# Design review: a minibinder against a Salinivirga sorting domain protein

The target was the secretion system C-terminal sorting domain-containing protein of Salinivirga cyanobacteriivorans.

Target sequence: MKGKIAVNPATSVPSEPTFDFTIYPNPAPRGYVTVAVPHTDGQNKVLKLYNALGQIMRTETFSSEAITVNTGLSAGAYFITVRSGEFMRSRKLEIFR

Starting binder, 89 residues: PRELLEKFREYRRKFFPEDDEAAFNAFIYVQENYDRYVGGGRLSRRIKRIFLRKLRKLRRTIRRARRDEEAREFIDVLEELMRIIRRLR

Here is the predicted structure of the unmutated complex.
């Protein structure tokens, strides 16, 4: 029992499944990153990389637990979003030289 | 409805919250899912609630960060999106 909104009182899915991922290295010295999404092997996932203005720089589709991306991007702040079904999570990525 | 999304995208460029992953996630959620309802699809009650929660997060973020006319205009866009989503079946 608890608050109003975030509680999933009637539905099968609780507040949110554990959908977390890591980016390494971060900061990324060459814009070369691995995104690991544990416990999602076989699930269709979409990775999108956004610049600091929210523009899409890269889109990747994968079903493994990890994907390695050579971004080819200059130094700066970026965001990586991973989507699986209705769930999304975003993490900040720093690229440096 | 489509014009409103274009306004949302314009304001995204001005208010992109580099230091707030939850606000960024909310921006992207709205951007990536807006077409589902505009294209004549319906939103389940669950998706409507998520959509509204993301829009409210954005409104809070903007209110906290800025008080100028552009911020008020963006909040108006967010509130219009909320009205549209509440009316979808």
């Amino acid at each position: 029992m608890k608050g109003k909104i975030a509680v999933n009182p009637a539905t099968s899915v609780p507040s949110e499944p554990t959908f977390d991922f890591t980016i390494y290295p971060n900061p990324a010295p060459r814009g070369y990153v691995t995104v690991a999404v544990p416990h999602t092997d076989g699930q269709n996932k979409v990775l999108k990389l956004y610049n600091a203005l929210g523009q899409i720089m890269r889109t990747e589709t994968f079903s493994s637990e990890a994907i390695t991306v050579n971004t080819g991007l200059s130094a700066g702040a970026y965001f990586i979003t991973v989507r699986s079904g209705e769930f999304m999570r975003s993490r900040k990525l720093e690229i440096f030289r | 409805p489509r014009e409103l999304l274009e306004k949302f995208r314009e304001y995204r460029r001005k208010f992109f919250p580099e230091d707030d992953e939850a606000a960024f996630n909310a921006f992207i959620y709205v951007q990536e899912n807006y077409d589902r309802y505009v294209g004549g699809g319906r939103l389940s009650r669950r998706i409507k609630r998520i959509f509204l929660r993301k829009l409210r997060k954005l409104r809070r973020t903007i209110r906290r960060a800025r008080r100028d006319e552009e911020a008020r205009e963006f909040i108006d866009v967010l509130e219009e999106l909320m009205r549209i989503i509440r009316r979808l079946r």

The site lay across the target's strands, which presented Y50, F79, M88 and S90 along with the basic K48, R83, R91 and K92. Target loops added A52, L53, G54 and E86. The binder covered the strands with helix 2, using F24, N25, I28 and Y29 for packing and E21 and E32 for salt bridges.

All structures were computer models, and effects on binding were predicted from them, not measured. Each mutant was compared with the parent sequence, meaning the best design up to that point. Residues below belong to the binder unless assigned to the target.

## 1. R13E+N25H

R13E+N25H was predicted to strengthen binding and became the parent sequence. In helix 2, N25 had rested against target S90; H25 hydrogen-bonded to it and also reached target R89. In helix 1, E13 lost the arginine's faint contact with target L53. The larger, polar histidine ring plausibly helped, though neither edit was tested alone.

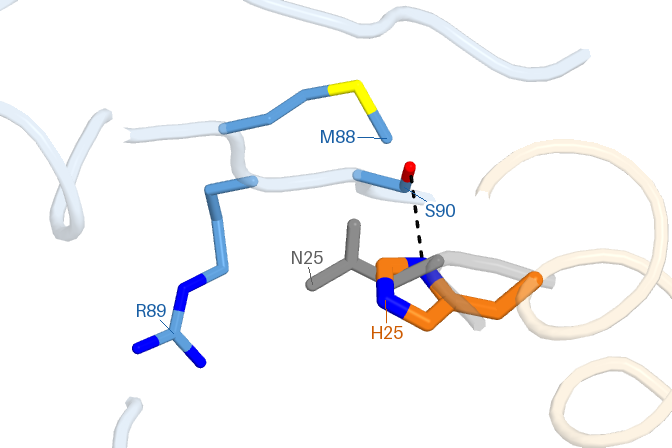
N25H beside target M88, R89 and S90, with the old side chain gray, the new one orange and target residues blue. Dashes in these pictures mark polar contacts in a single prediction; the description keeps to bonds found in a majority of the models.

## 2. R12Q+F24V

R12Q+F24V left predicted binding about the same and was not kept. Position 12 still grazed target L53 and G54. The smaller V24 held target F79 but lost target Y50, while H25 and I28 gained packing against target F79, perhaps in compensation.

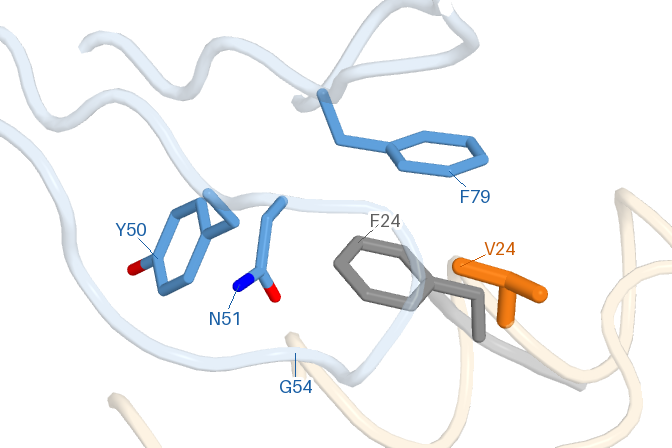
F24V with target Y50, G54 and F79.

## 3. F24M+E32Q

F24M+E32Q was predicted to weaken binding greatly and was dropped. The mutant could not be placed reliably on the target. In the parent sequence, E32 had formed a salt bridge with target K48 and a hydrogen bond with target Y50. Losing that charge was a possible cause, but the ring of F24 was removed too.

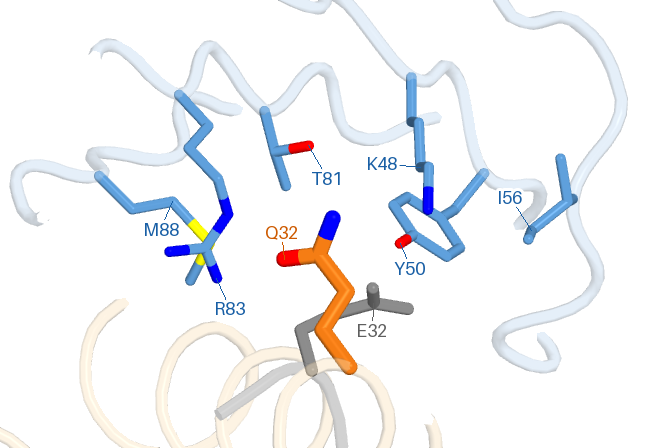
E32Q among target K48, Y50, T81 and R83.

## 4. F24I+I28L+E32L

With F24I+I28L+E32L, predicted binding fell sharply, so the parent sequence stayed. No dependable binding geometry emerged. Positions 24 and 28, which had both contacted target Y50, remained hydrophobic. Leucine at 32 was the larger chemical change, as its side chain could make none of glutamate's polar bonds.

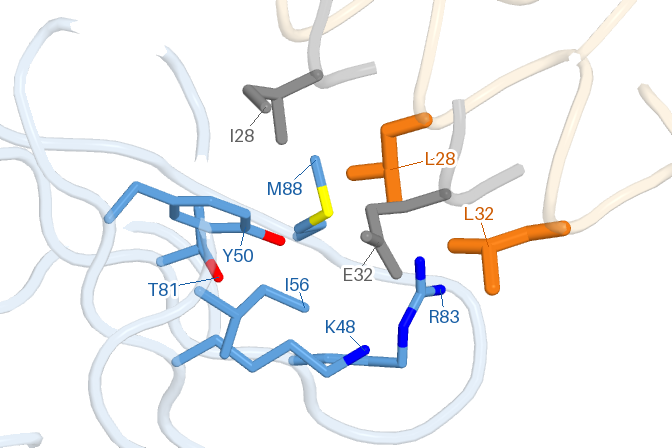
E32L and I28L laid onto the parent sequence's pose, near target K48, Y50 and M88.

## 5. F24D+N33Y

F24D+N33Y was predicted to bind far more weakly and was discarded. Its position on the target was uncertain. Aspartate put a charge where F24 had met the rings of target Y50 and F79, probably a costly place to shed water. Bulky tyrosine also replaced N33, a hydrogen-bond partner of target R83.

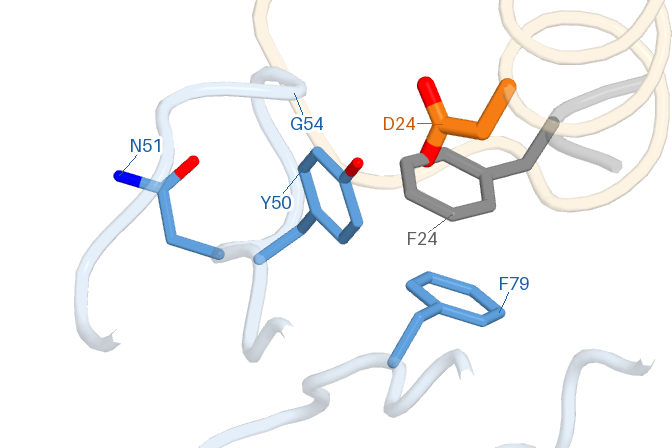
F24D overlaid on the parent sequence's pose, with target Y50 and F79.

## 6. R12T+H25S+I28L+N33I

R12T+H25S+I28L+N33I brought a large predicted loss of binding and was not retained. The modelled complex was unreliable. Serine lacked the reach that had let H25 span target R89 and S90, and an isoleucine side chain could not replace N33's hydrogen bond to target R83. Any of the four edits could have contributed.

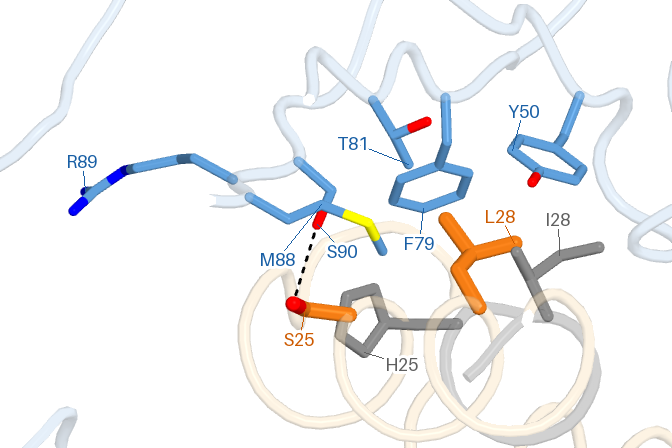
I28L and H25S near target Y50, M88, R89 and S90.

## 7. R12Q+F24L+R36A+R46D

R12Q+F24L+R36A+R46D was predicted to weaken binding and was set aside. R36A removed a positive charge near target R83, but also the long side chain that had lain against it. In helix 3, R46D reversed a charge at the fringe, by target F87. Without a trustworthy placement, the cause remained open.

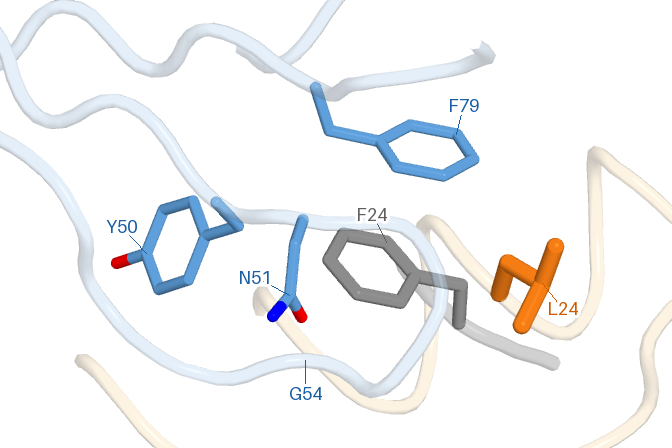
F24L beside target Y50 and F79.

## 8. I28V+E32F

For I28V+E32F, predicted binding was much weaker, and the parent sequence stood. No convincing arrangement was found. Valine shortened a side chain that had touched target Y50 and M88, while phenylalanine removed the acidic partner of target K48. This again suggested that position 32 needed its carboxylate.

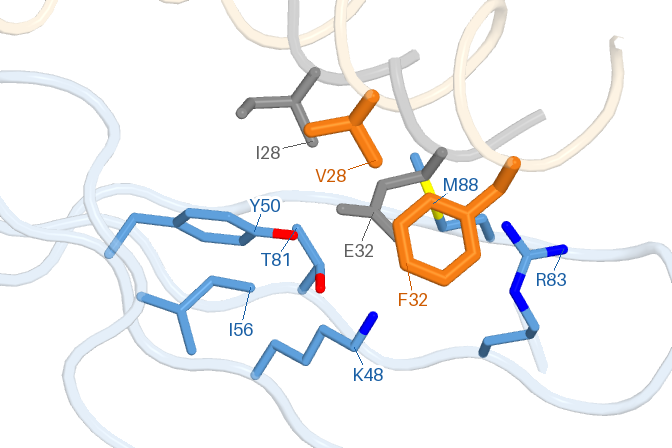
E32F and I28V superimposed on the parent sequence's pose, with target K48, Y50 and M88.

## 9. F16V+F24M+R36I

F16V+F24M+R36I was predicted to strengthen binding, and all three edits were carried forward. Loop residue V16 kept target L53 but lost target A52 and G54, and M24 kept target F79 but lost target Y50. The binder shifted, bringing H25 and I28 onto target F79.

I36 still lay against target R83, now without like-charge repulsion, a plausible source of the gain. Since methionine was tolerated at 24 here, E32Q became the likelier cause of the loss in mutant 3.

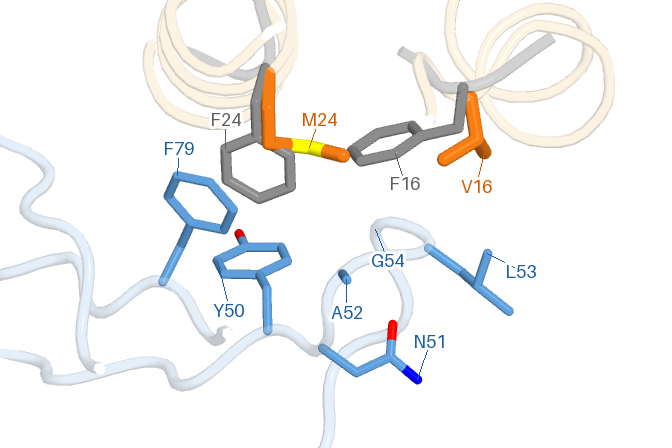
F24M and F16V with target Y50, A52, L53 and F79.

## 10. R12F+E21D+Y29Q+I47F

Predicted binding weakened with R12F+E21D+Y29Q+I47F, which was not adopted. The binder moved, and D21 gained a salt bridge to target K92. However, F12 lost the arginine's hydrogen bond to the target G54 backbone, Q29 only brushed target M88 where tyrosine had packed, and F47 lost contact with target E86. Together, these losses may have outweighed the new charge pair.

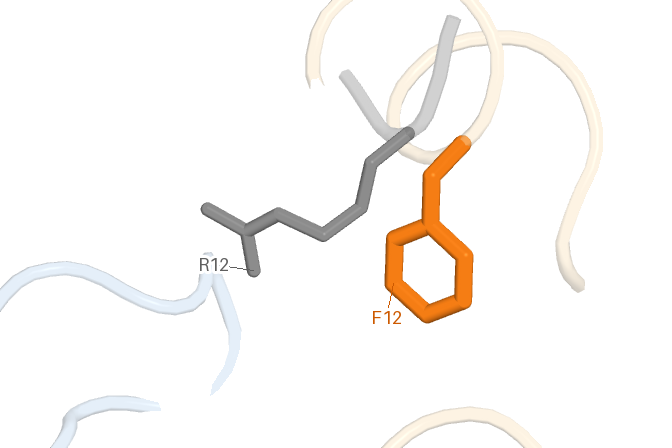
R12F, with the old binder laid onto the new pose and no target residue close enough to draw.

## 11. R12H+E21P+Q31E+I36M

R12H+E21P+Q31E+I36M was predicted to weaken binding severely and was dropped. Its contacts could not be assigned reliably. Proline replaced a residue touching target K92 and may have disturbed helix 2, while Q31E added an acid beside E32. The contacts of R12 with target G54 and of I36 with target R83 were also at stake.

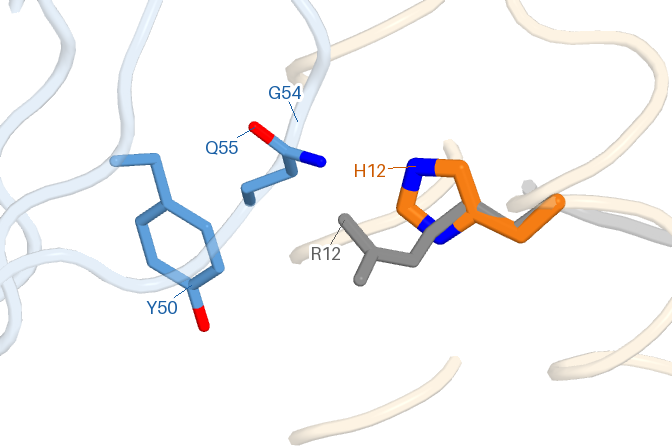
R12H placed on the parent sequence's pose, near target Y50, G54 and Q55.

## 12. E6R+Q31A

E6R+Q31A lowered predicted binding strength, leaving the parent sequence in place. Position 6 in helix 1 made no lasting target contact in either form, and alanine lost only Q31's glancing touch on target Y50 and I56. The binder shifted, but these contacts did little to explain the result.

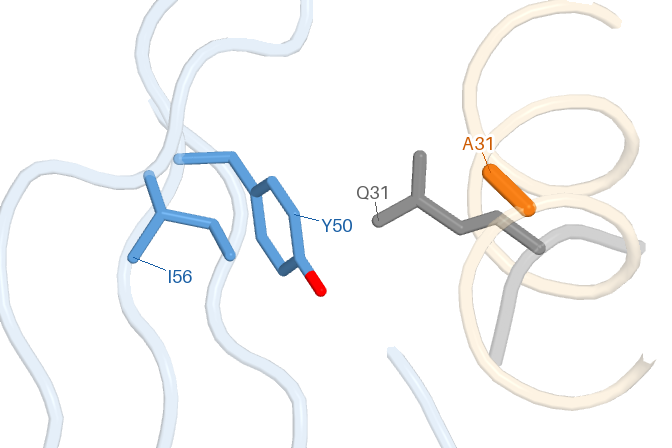
Q31A beside target Y50 and I56.

## 13. R12A+E18P

R12A+E18P was predicted to strengthen binding and became the parent sequence. Alanine gave up the hydrogen bond to the target G54 backbone, while loop residue P18 met target A52, which glutamate had not engaged. Proline's compact nonpolar ring may have suited that small side chain and stiffened the loop. As the binder repositioned, E13 reached target Q55, F27 reached target G54, and Y37 hydrogen-bonded to the target E86 backbone.

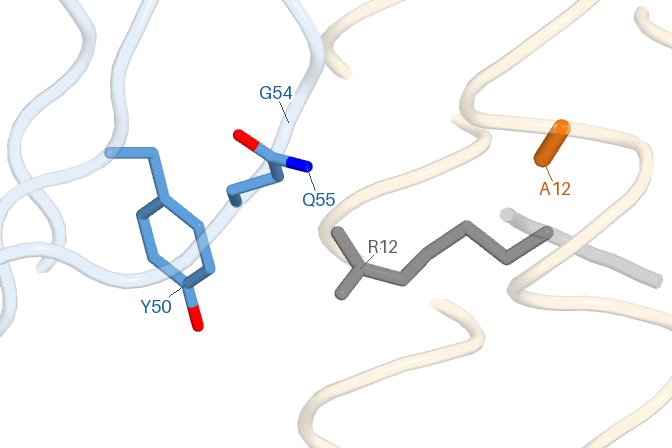
R12A near target Y50, G54 and Q55.

## 14. P18A+I28L+A65K+I84V

P18A+I28L+A65K+I84V improved predicted binding and was kept. A18 still touched target A52, and positions 65 and 84 stayed off the interface. L28 retained target Y50 and F79 and added target T81, suggesting a better fit in this setting, although leucine had also appeared in mutants 4 and 6. The accompanying shift gave R46 a salt bridge to target E86 and cost N33 its hydrogen bond to target R83.

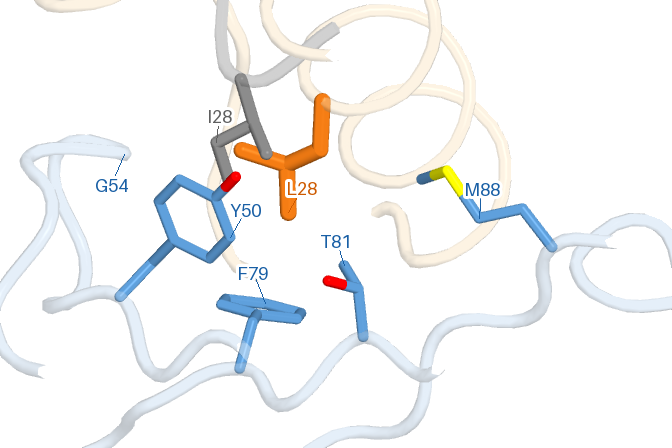
I28L among target Y50, F79 and T81.

## 15. H25T+E32D

H25T+E32D was predicted to weaken binding greatly and was rejected. T25 still hydrogen-bonded to target S90 but lost the histidine's packing. D32 made a salt bridge with target K48 and kept the hydrogen bond to target Y50, yet no longer reached target T81 or M88. E13 also lost target Q55. Similar polar groups on shorter side chains apparently did not suffice.

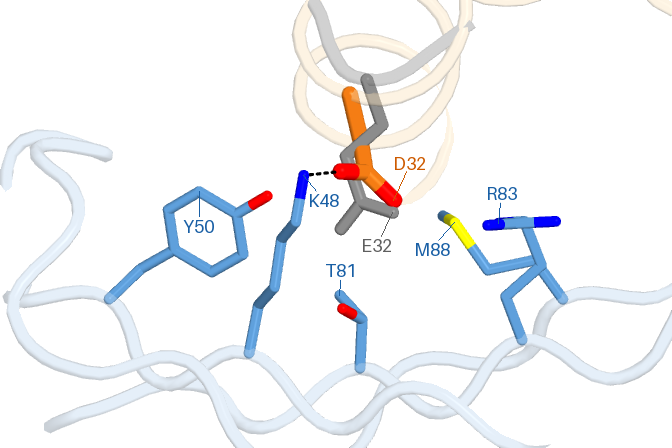
E32D with target K48, Y50, T81 and M88.

## 16. D19S+F27Y

With D19S+F27Y, binding was predicted to strengthen, and both edits were retained. Loop position 19 had no stable target contact before or after. In helix 2, Y27 kept the contact with target G54 and added packing and a backbone hydrogen bond at target L53, so its hydroxyl may have helped. E21 gained a salt bridge to target K92, while R46 lost its bridge to target E86.

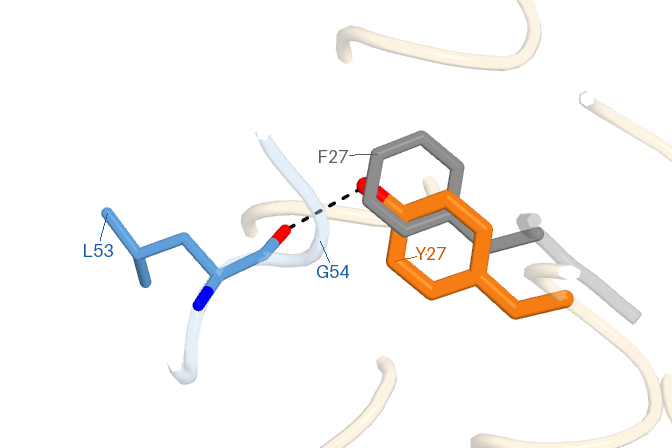
F27Y beside target L53 and G54.

## 17. V16I+A18P+F51M+K54D

V16I+A18P+F51M+K54D was predicted to strengthen binding and was adopted. P18 touched target A52 as alanine had, while position 16 and helix 3 positions 51 and 54 remained without steady target contacts. Q31 gained a hydrogen bond to target Y50, but Y27 lost its hold on target L53 and G54. The edited residues' contacts did not account for the gain.

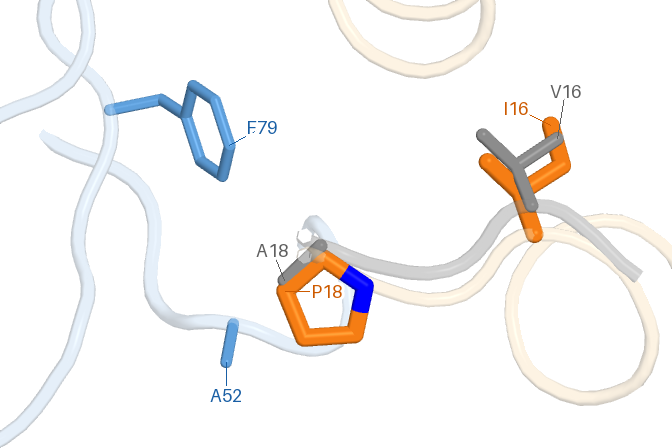
A18P and V16I with target A52 and F79.

## The resulting design

Mutant 17 was the best overall and was predicted to bind far more strongly than the starting design. It carried R12A+R13E+F16I+E18P+D19S+F24M+N25H+F27Y+I28L+R36I+F51M+K54D+A65K+I84V.

Final sequence: PRELLEKFREYAEKFIPPSDEAAMHAYLYVQENYDIYVGGGRLSRRIKRIMLRDLRKLRRTIRRKRRDEEAREFIDVLEELMRVIRRLR

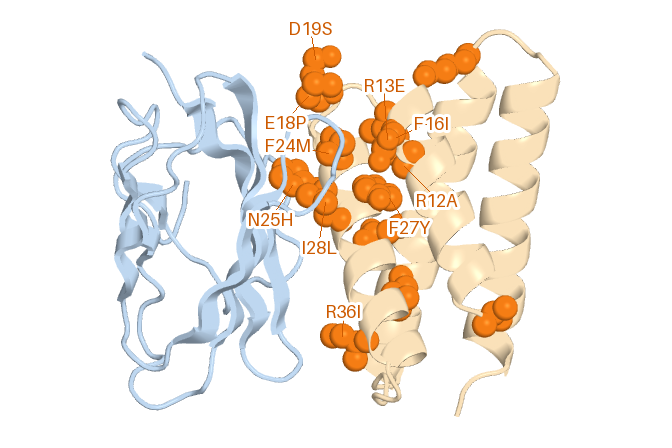
The final complex, with the target pale blue, the binder pale orange and side chains that differ from the start as orange spheres.

## What this target wants from a binder

The predictions favored a helix across the target's strands, with a nonpolar center and polar side chains long enough to both pack and hydrogen-bond. M24 and L28 covered target F79, L28 also met target Y50 and T81, and Y29 covered target M88. Position 24 did not need an aromatic ring. Histidine was favored at 25, against target S90, and glutamate at 32, reaching target K48, Y50, T81 and M88.

Around this center, the favored design placed N33 and uncharged I36 by target R83, an acid at 21 by target K92, Q31 by target Y50, and proline or alanine at 18 by target A52. E13 engaged target Q55, while S44, R46 and I47 gathered at target E86.

Because edits always came in groups, these preferences are inferences. The predictions argued most consistently against replacing E32, since every mutant that did so fared far worse, even with aspartate. They also disfavored small side chains at 25, an acid at 24, and bulky or nonpolar replacements for N33.